Designing a minibinder for the glycine cleavage system H protein

The binder covers a patch of the glycine cleavage system H protein where strands carry hydrophobic and acidic side chains, bordered by a loop and a short helical stretch. It is a helical minibinder of 89 residues. Every structure and binding outcome here is computed, and none comes from an experiment.

Target sequence: MLKFTAEHEWLKFEGDIATVGITSHAAEQLGDLVFVELPEVGATFAKDGDAATVESVKAASDVYCPLDGEVVEINQAIVDDPSLVNSDPQGAGWFFKLKLSNAADAETLLDEAAYKELIA

Starting binder: HNNYSEEEEEELLREIRRFYEWILREQRDPFFRKVATIMLRLLDEYDETRDEEVFRNIARIFFRIIDAYDEKYGGGYGERFRRYRAGLR

Backbone model:
Amino acid sequence: MLKFTAEHEWLKFEGDIATVGITSHAAEQLGDLVFVELPEVGATFAKDGDAATVESVKAASDVYCPLDGEVVEINQAIVDDPSLVNSDPQGAGWFFKLKLSNAADAETLLDEAAYKELIA
Amino acid sequence: HNNYSEEEEEELLREIRRFYEWILREQRDPFFRKVATIMLRLLDEYDETRDEEVFRNIARIFFRIIDAYDEKYGGGYGERFRRYRAGLR
């Protein structure tokens, strides 16, 4: 199941675990990424907490935690090579995995059709 | 908006370019080499446009990158460039 935020994050759900990243739209708007800072595994966040930071040639931006949860995995590959976020944002360019405090919170997010309308 | 004189700005840009050129000559770390390649292109863009927003992006990224470099390799760059950091807004 794939969901989106108005802040241009995507979430792919497998049970109560969500893989989180930024959309291709966000990656294109940011331009070349030069630095990515990820949360620590075990960190907990409320929805909209500052979970990660990206630096691009155009801007510094926060990636907000999209739902209440605990970080259970990070993608060290994008820290080592931020360009993966530009080249494969919804695949190899994932940021972290979040164990949801409440799996039903996914229903508050945008589906793909709603997100496509937001960015049109 | 920054608080650099024209002379301070030019001095900082020369030092930033020197740092990234040094990375490409001497550093083998693929992360820093890729950043250096990108940032040297951005420095060339500033030389052509003189867009203050491009300058602010160059400085912002530079300060982040030297902090990352010091953390990994202990280069002392944060202390070396401390006086310039205060001018960026």

Each design edits the baseline, meaning the best binder so far, and its edits carry forward only if it replaces that baseline.

1. Consider F31H+I38V+R60P+I65V. Binder F31 rests on target P82, I38 on target V34, and I65 grazes target F35, while R60 forms a salt bridge with target E55. Do the edits raise, lower, or preserve predicted binding? They lower it sharply, and no reliable pose emerges. Proline probably disturbs the third helix as well as removing a charge, but its share of the blame cannot be separated.

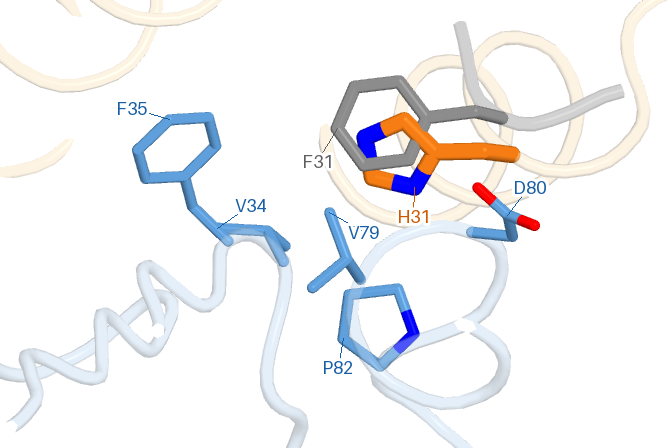
F31H near target V34, F35, V79, D80 and P82, with the old side chain gray, the new one orange and target residues blue. Here and below, any dashes link polar atoms that lie close in one sampled model; some don't hold up in repeat predictions, and the text doesn't count them.

2. In the computational model, does Q27N+F31Q+T37I+R85I tighten or loosen the complex, given that of these only F31 steadily touches the target, at P82? It loosens it. Binder Q31 lies against target D80 and D81, and binder K34 loses its hydrogen bond to target S83. That loss may matter, as may the edits outside the interface.

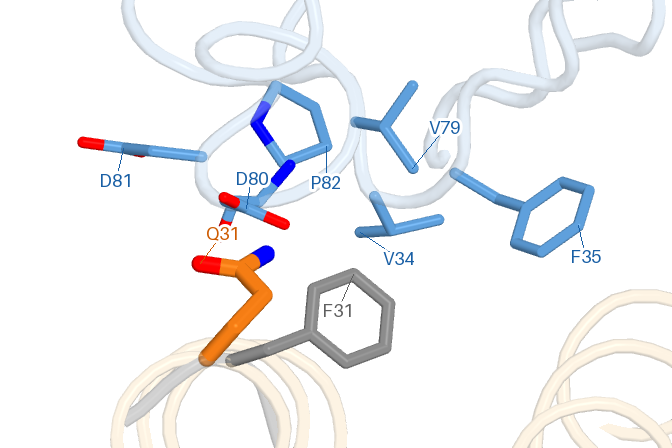
F31Q beside target V79, D80, D81 and P82.

3. Binder R64 leans on target F35 and pairs with target E55. If the baseline acquires R64A, which way would predicted binding move? Far downward, most likely. The binder can no longer be placed with confidence. Alanine has neither arginine's reach nor its charge, and this mixed aromatic and acidic spot seems to need one or both.

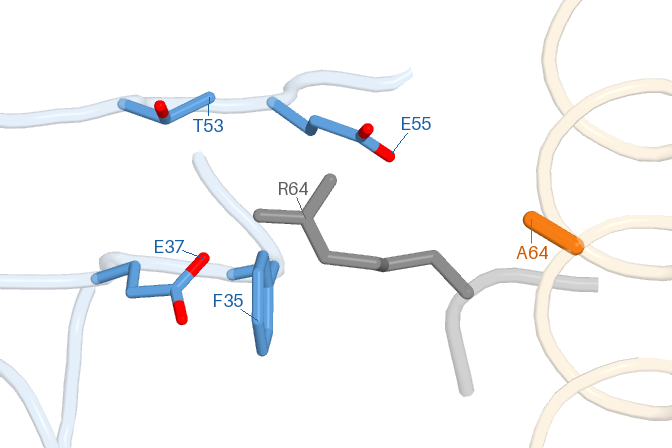
R64A with target F35, E37, T53 and E55.

4. Consider I61F, where the isoleucine sits against target V34. Does it raise, lower, or preserve expected binding? It lowers it, and the pose becomes uncertain. Phenylalanine is still hydrophobic, so the likely trouble is fitting its large, rigid ring.

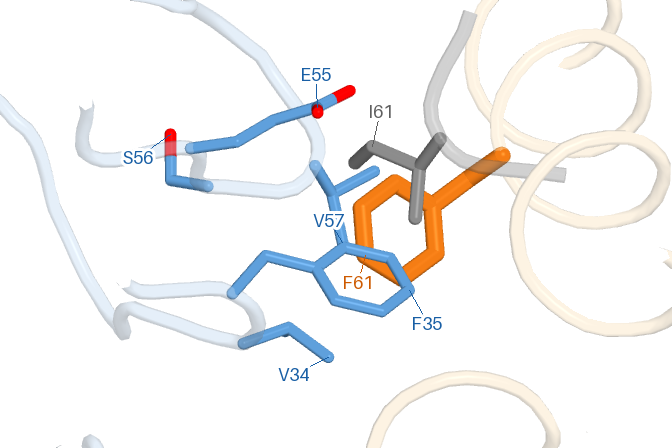
I61F among target V34, F35, E55 and V57.

5. Binder R60 and R64 both pair with target E55, I61 meets target V34, and A68 brushes target F35. Does R60Q+I61V+R64M+A68M tighten or loosen the modelled complex? It loosens it greatly, leaving no dependable arrangement. Removing both positive partners of target E55 is a plausible cause, though the other edits may contribute.

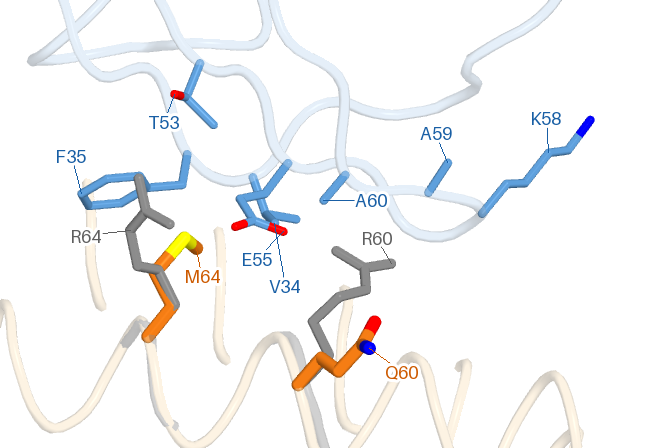
R64M and R60Q, overlaid on the baseline pose, near target F35, E55 and A59.

6. Suppose the baseline acquires F31L+I38H+R60M+I61K, replacing side chains that touch target P82, V34 and E55. Where would predicted binding go? Steeply down, with no trustworthy pose. Putting polar groups around target V34 while deleting a salt bridge probably suits neither part of the surface.

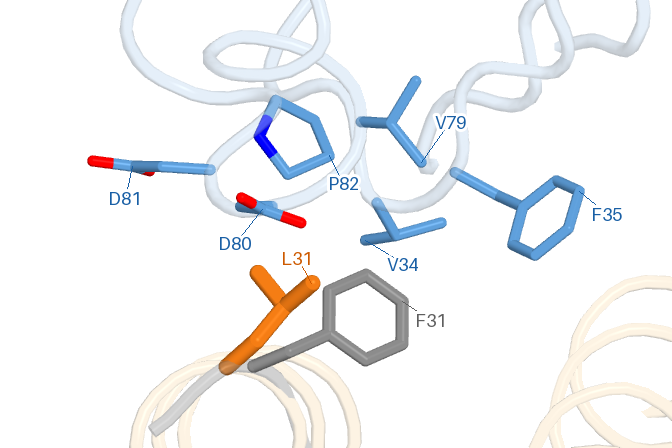
F31L, overlaid on the baseline pose, near target F35, V79 and P82.

7. Consider K34N. The lysine makes a salt bridge with target D81 and a hydrogen bond with target S83. Is computed binding raised, lowered, or preserved? It is raised, and K34N joins the baseline. Asparagine only skims those residues, while binder I38 gains contact with target D32. The contacts do not readily explain the gain; perhaps a shorter side chain lets the helix settle better.

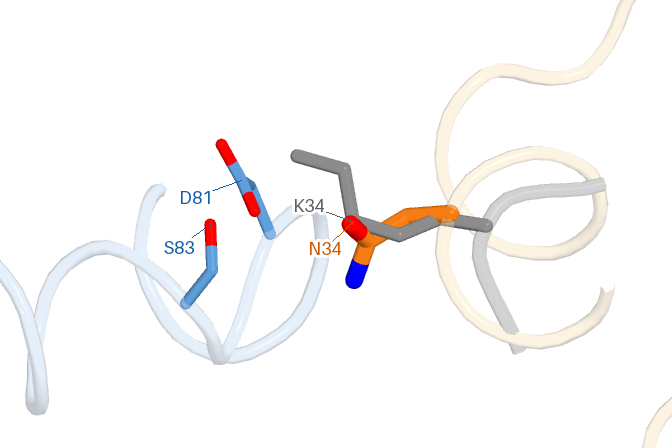
K34N facing target D81 and S83.

8. Binder F31 now touches target F35 and P82. In the model, does F31Q alone tighten or loosen the complex? It tightens it, so the baseline becomes K34N+F31Q. Glutamine lies against target F35 and V79 and hydrogen bonds to the backbone of target V36, a bond phenylalanine's ring cannot make and the likely benefit. Binder P30 and F32 also gain contacts, although R64 leaves target F35 and I38 leaves target D32. The same edit sits differently in design 2, which suggests that its surroundings matter.

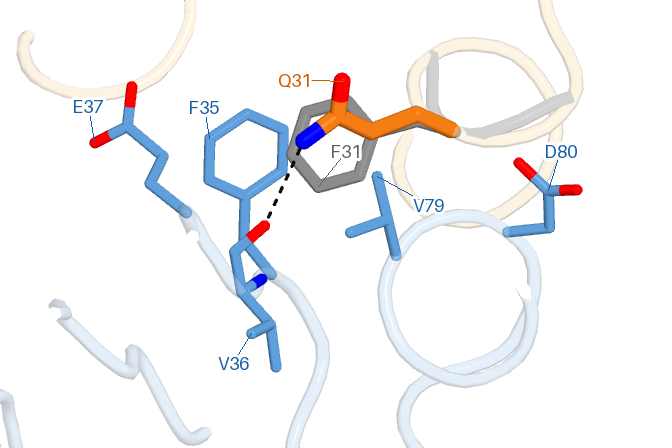
F31Q, with the old binder overlaid on the new pose, near target F35, V36 and V79.

9. Binder A68 now rests on target F35. Were the baseline to acquire A68E, which way would predicted binding move? Downward, by a lot. Glutamate still meets that ring and binder R64 returns to it, but binder Q31 loses its hold on target F35, V36 and V79. A negative charge beside a hydrophobic ring and acidic target E37 may push the binder out of position.

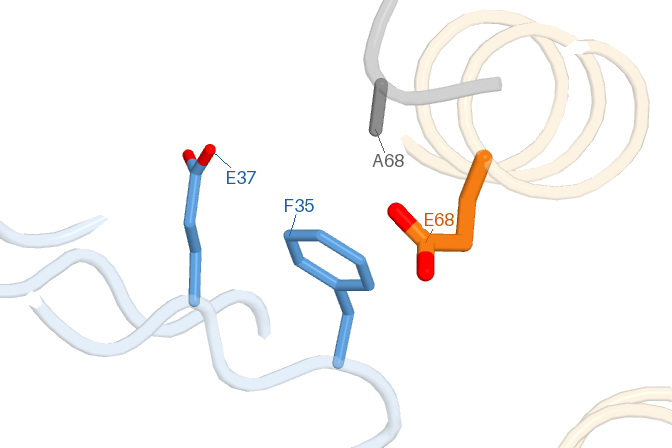
A68E beside target F35 and E37.

10. Consider P30E+I38L+N57T+R60E. Binder P30 touches target D80 and I38 target V34, while N57 and R60 hydrogen bond to the target backbone around V57. Do the edits raise, lower, or preserve predicted binding? They lower it severely, and no convincing pose remains. Reversing the charge facing target E55 is a natural suspect, but it is not tested alone.

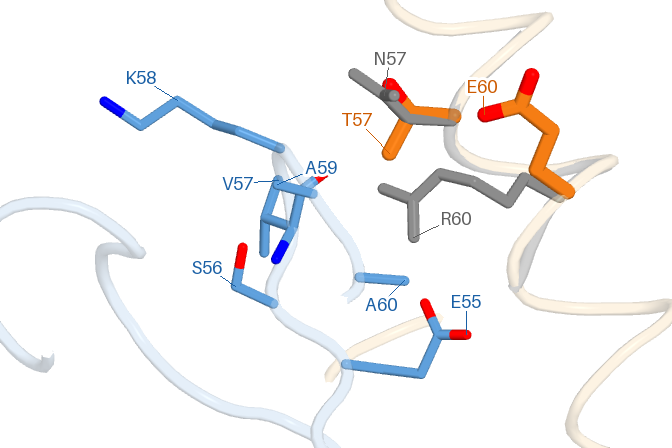
R60E and N57T, overlaid on the baseline pose, along target E55 through A60.

11. Does I38L by itself, changing the isoleucine against target V34, tighten or loosen the modelled complex? It loosens it greatly. Leucine keeps that contact, yet binder Q31 loses its bond to the target V36 backbone. Different branching may shift the helix, though the contacts only partly account for so large an effect.

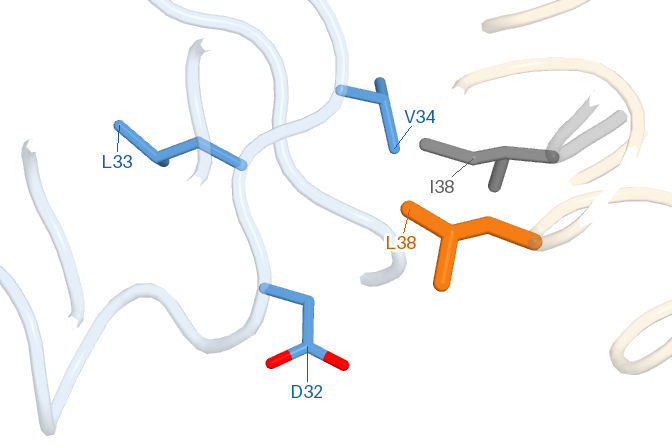
I38L near target D32, L33 and V34.

12. Binder F81, in the fourth helix, has no lasting contact with the target. If the baseline acquires F81Q, where would predicted binding move? Probably nowhere; it stays about flat, and the edit is not kept. Glutamine is likewise clear of the target, which presumably explains the indifference.

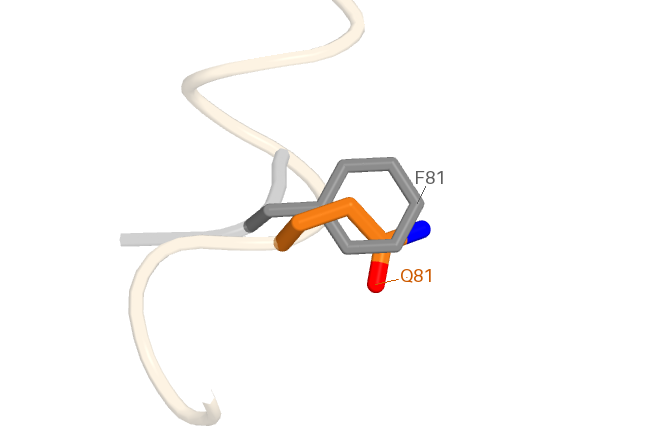
F81Q, with no target residue near enough to draw.

13. Consider I61M, at an isoleucine that now touches target V34 and V57. Does it raise, lower, or preserve expected binding? It lowers it. Methionine meets target V34 and E55, while binder N57 and R60 lose their backbone bonds to target V57 and A59, respectively. Together with I61F, this suggests that isoleucine's compact shape lets its neighbours reach the target.

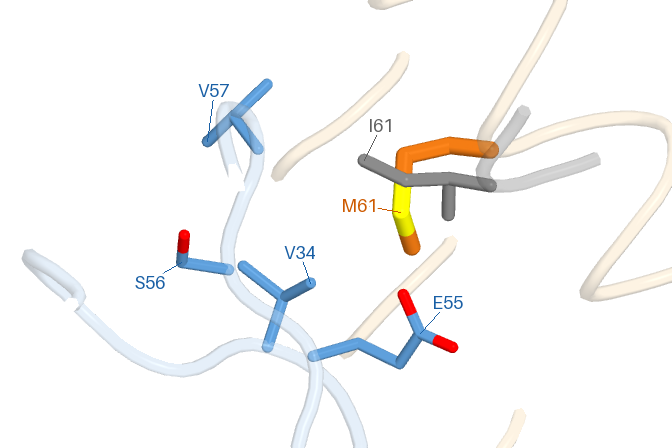
I61M among target V34, E55, S56 and V57.

14. Binder N34 only brushes target V34, D80, D81 and P82. In the model, does N34I tighten or loosen the complex? It loosens it. Isoleucine presses on target D81, and the bond from binder Q31 to target V36 disappears. A branched hydrocarbon is probably a poorer neighbour for that aspartate than a small amide.

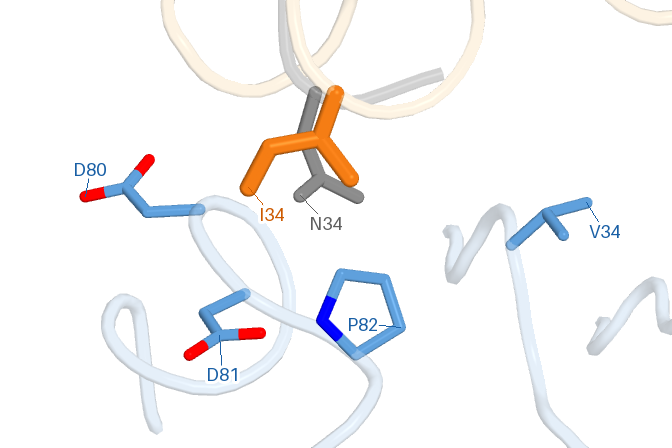
N34I near target V34, D80, D81 and P82.

15. Imagine the baseline acquires E9I+I38K+I65V+R89Q. Binder I38 contacts target V34 and I65 target F35, whereas E9 and R89 have no regular target partner. Which way would predicted binding move? Upward, and all four edits enter the baseline. Binder K38 stays against target V34 and adds a hydrogen bond to the target L33 backbone. Binder V65 keeps contact with target F35, and R64 regains it. Lysine's hydrocarbon stem and polar tip may serve both roles, but no single edit can be credited.

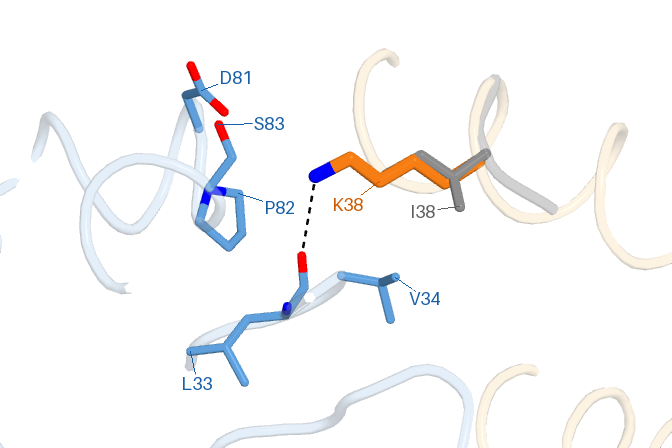
I38K with target L33, V34, D81, P82 and S83.

16. Consider Q31Y+N34R+V35M+N57Y. Binder Q31 and N57 bond to the target backbone at V36 and V57, binder N34 skims target D80 through P82, and binder V35 covers target V34 and F35. Is predicted binding raised, lowered, or preserved? It is lowered drastically, with no credible pose. Every replacement is bulkier, so crowding and lost backbone bonds are both plausible.

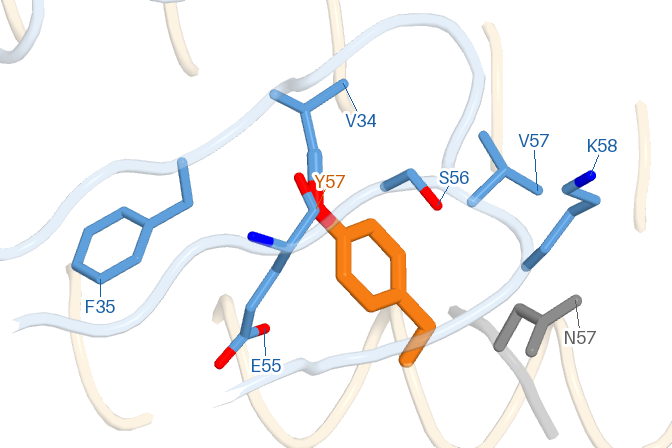
N57Y near target E55, S56, V57 and K58.

The best binder overall is design 15, which carries E9I+F31Q+K34N+I38K+I65V+R89Q. Its interface is confidently modelled, and its predicted binding is far better than that of the starting binder.

Final binder: HNNYSEEEIEELLREIRRFYEWILREQRDPQFRNVATKMLRLLDEYDETRDEEVFRNIARIFFRVIDAYDEKYGGGYGERFRRYRAGLQ

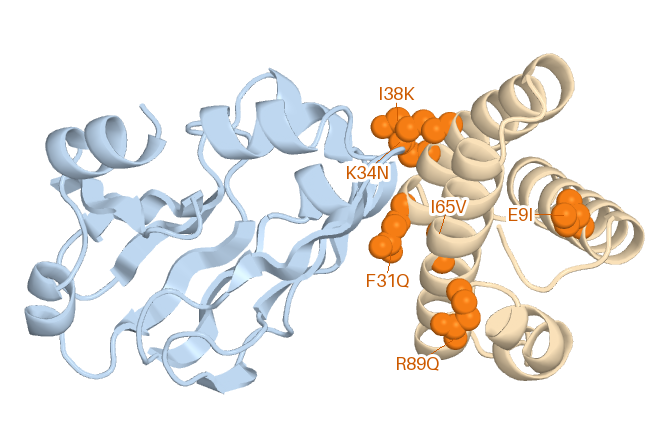
The whole final complex, with the target pale blue, the binder pale orange and side chains that differ from the start as orange spheres.

For this target, the predictions favor a compact hydrophobic cover over target V34 and F35, supplied by binder F32, V35, I61, V65 and A68. Beside it, they favor long positive side chains at binder positions 60 and 64 to pair with target E55, with the direct evidence coming from R64. Around the edge, they favor polar side chains that reach the target backbone: binder Q31 to target V36, K38 to target L33, N57 to target V57, and R60 to target S56 and A59. Binder position 34 does best with a small, neutral asparagine, even at the cost of a salt bridge.

The predictions disfavor removing the arginines, enlarging binder position 61, or placing glutamate at 68, leucine at 38 or isoleucine at 34. Several of these edits keep a local contact while a backbone hydrogen bond vanishes elsewhere, so each side chain is best judged by what happens across the whole interface.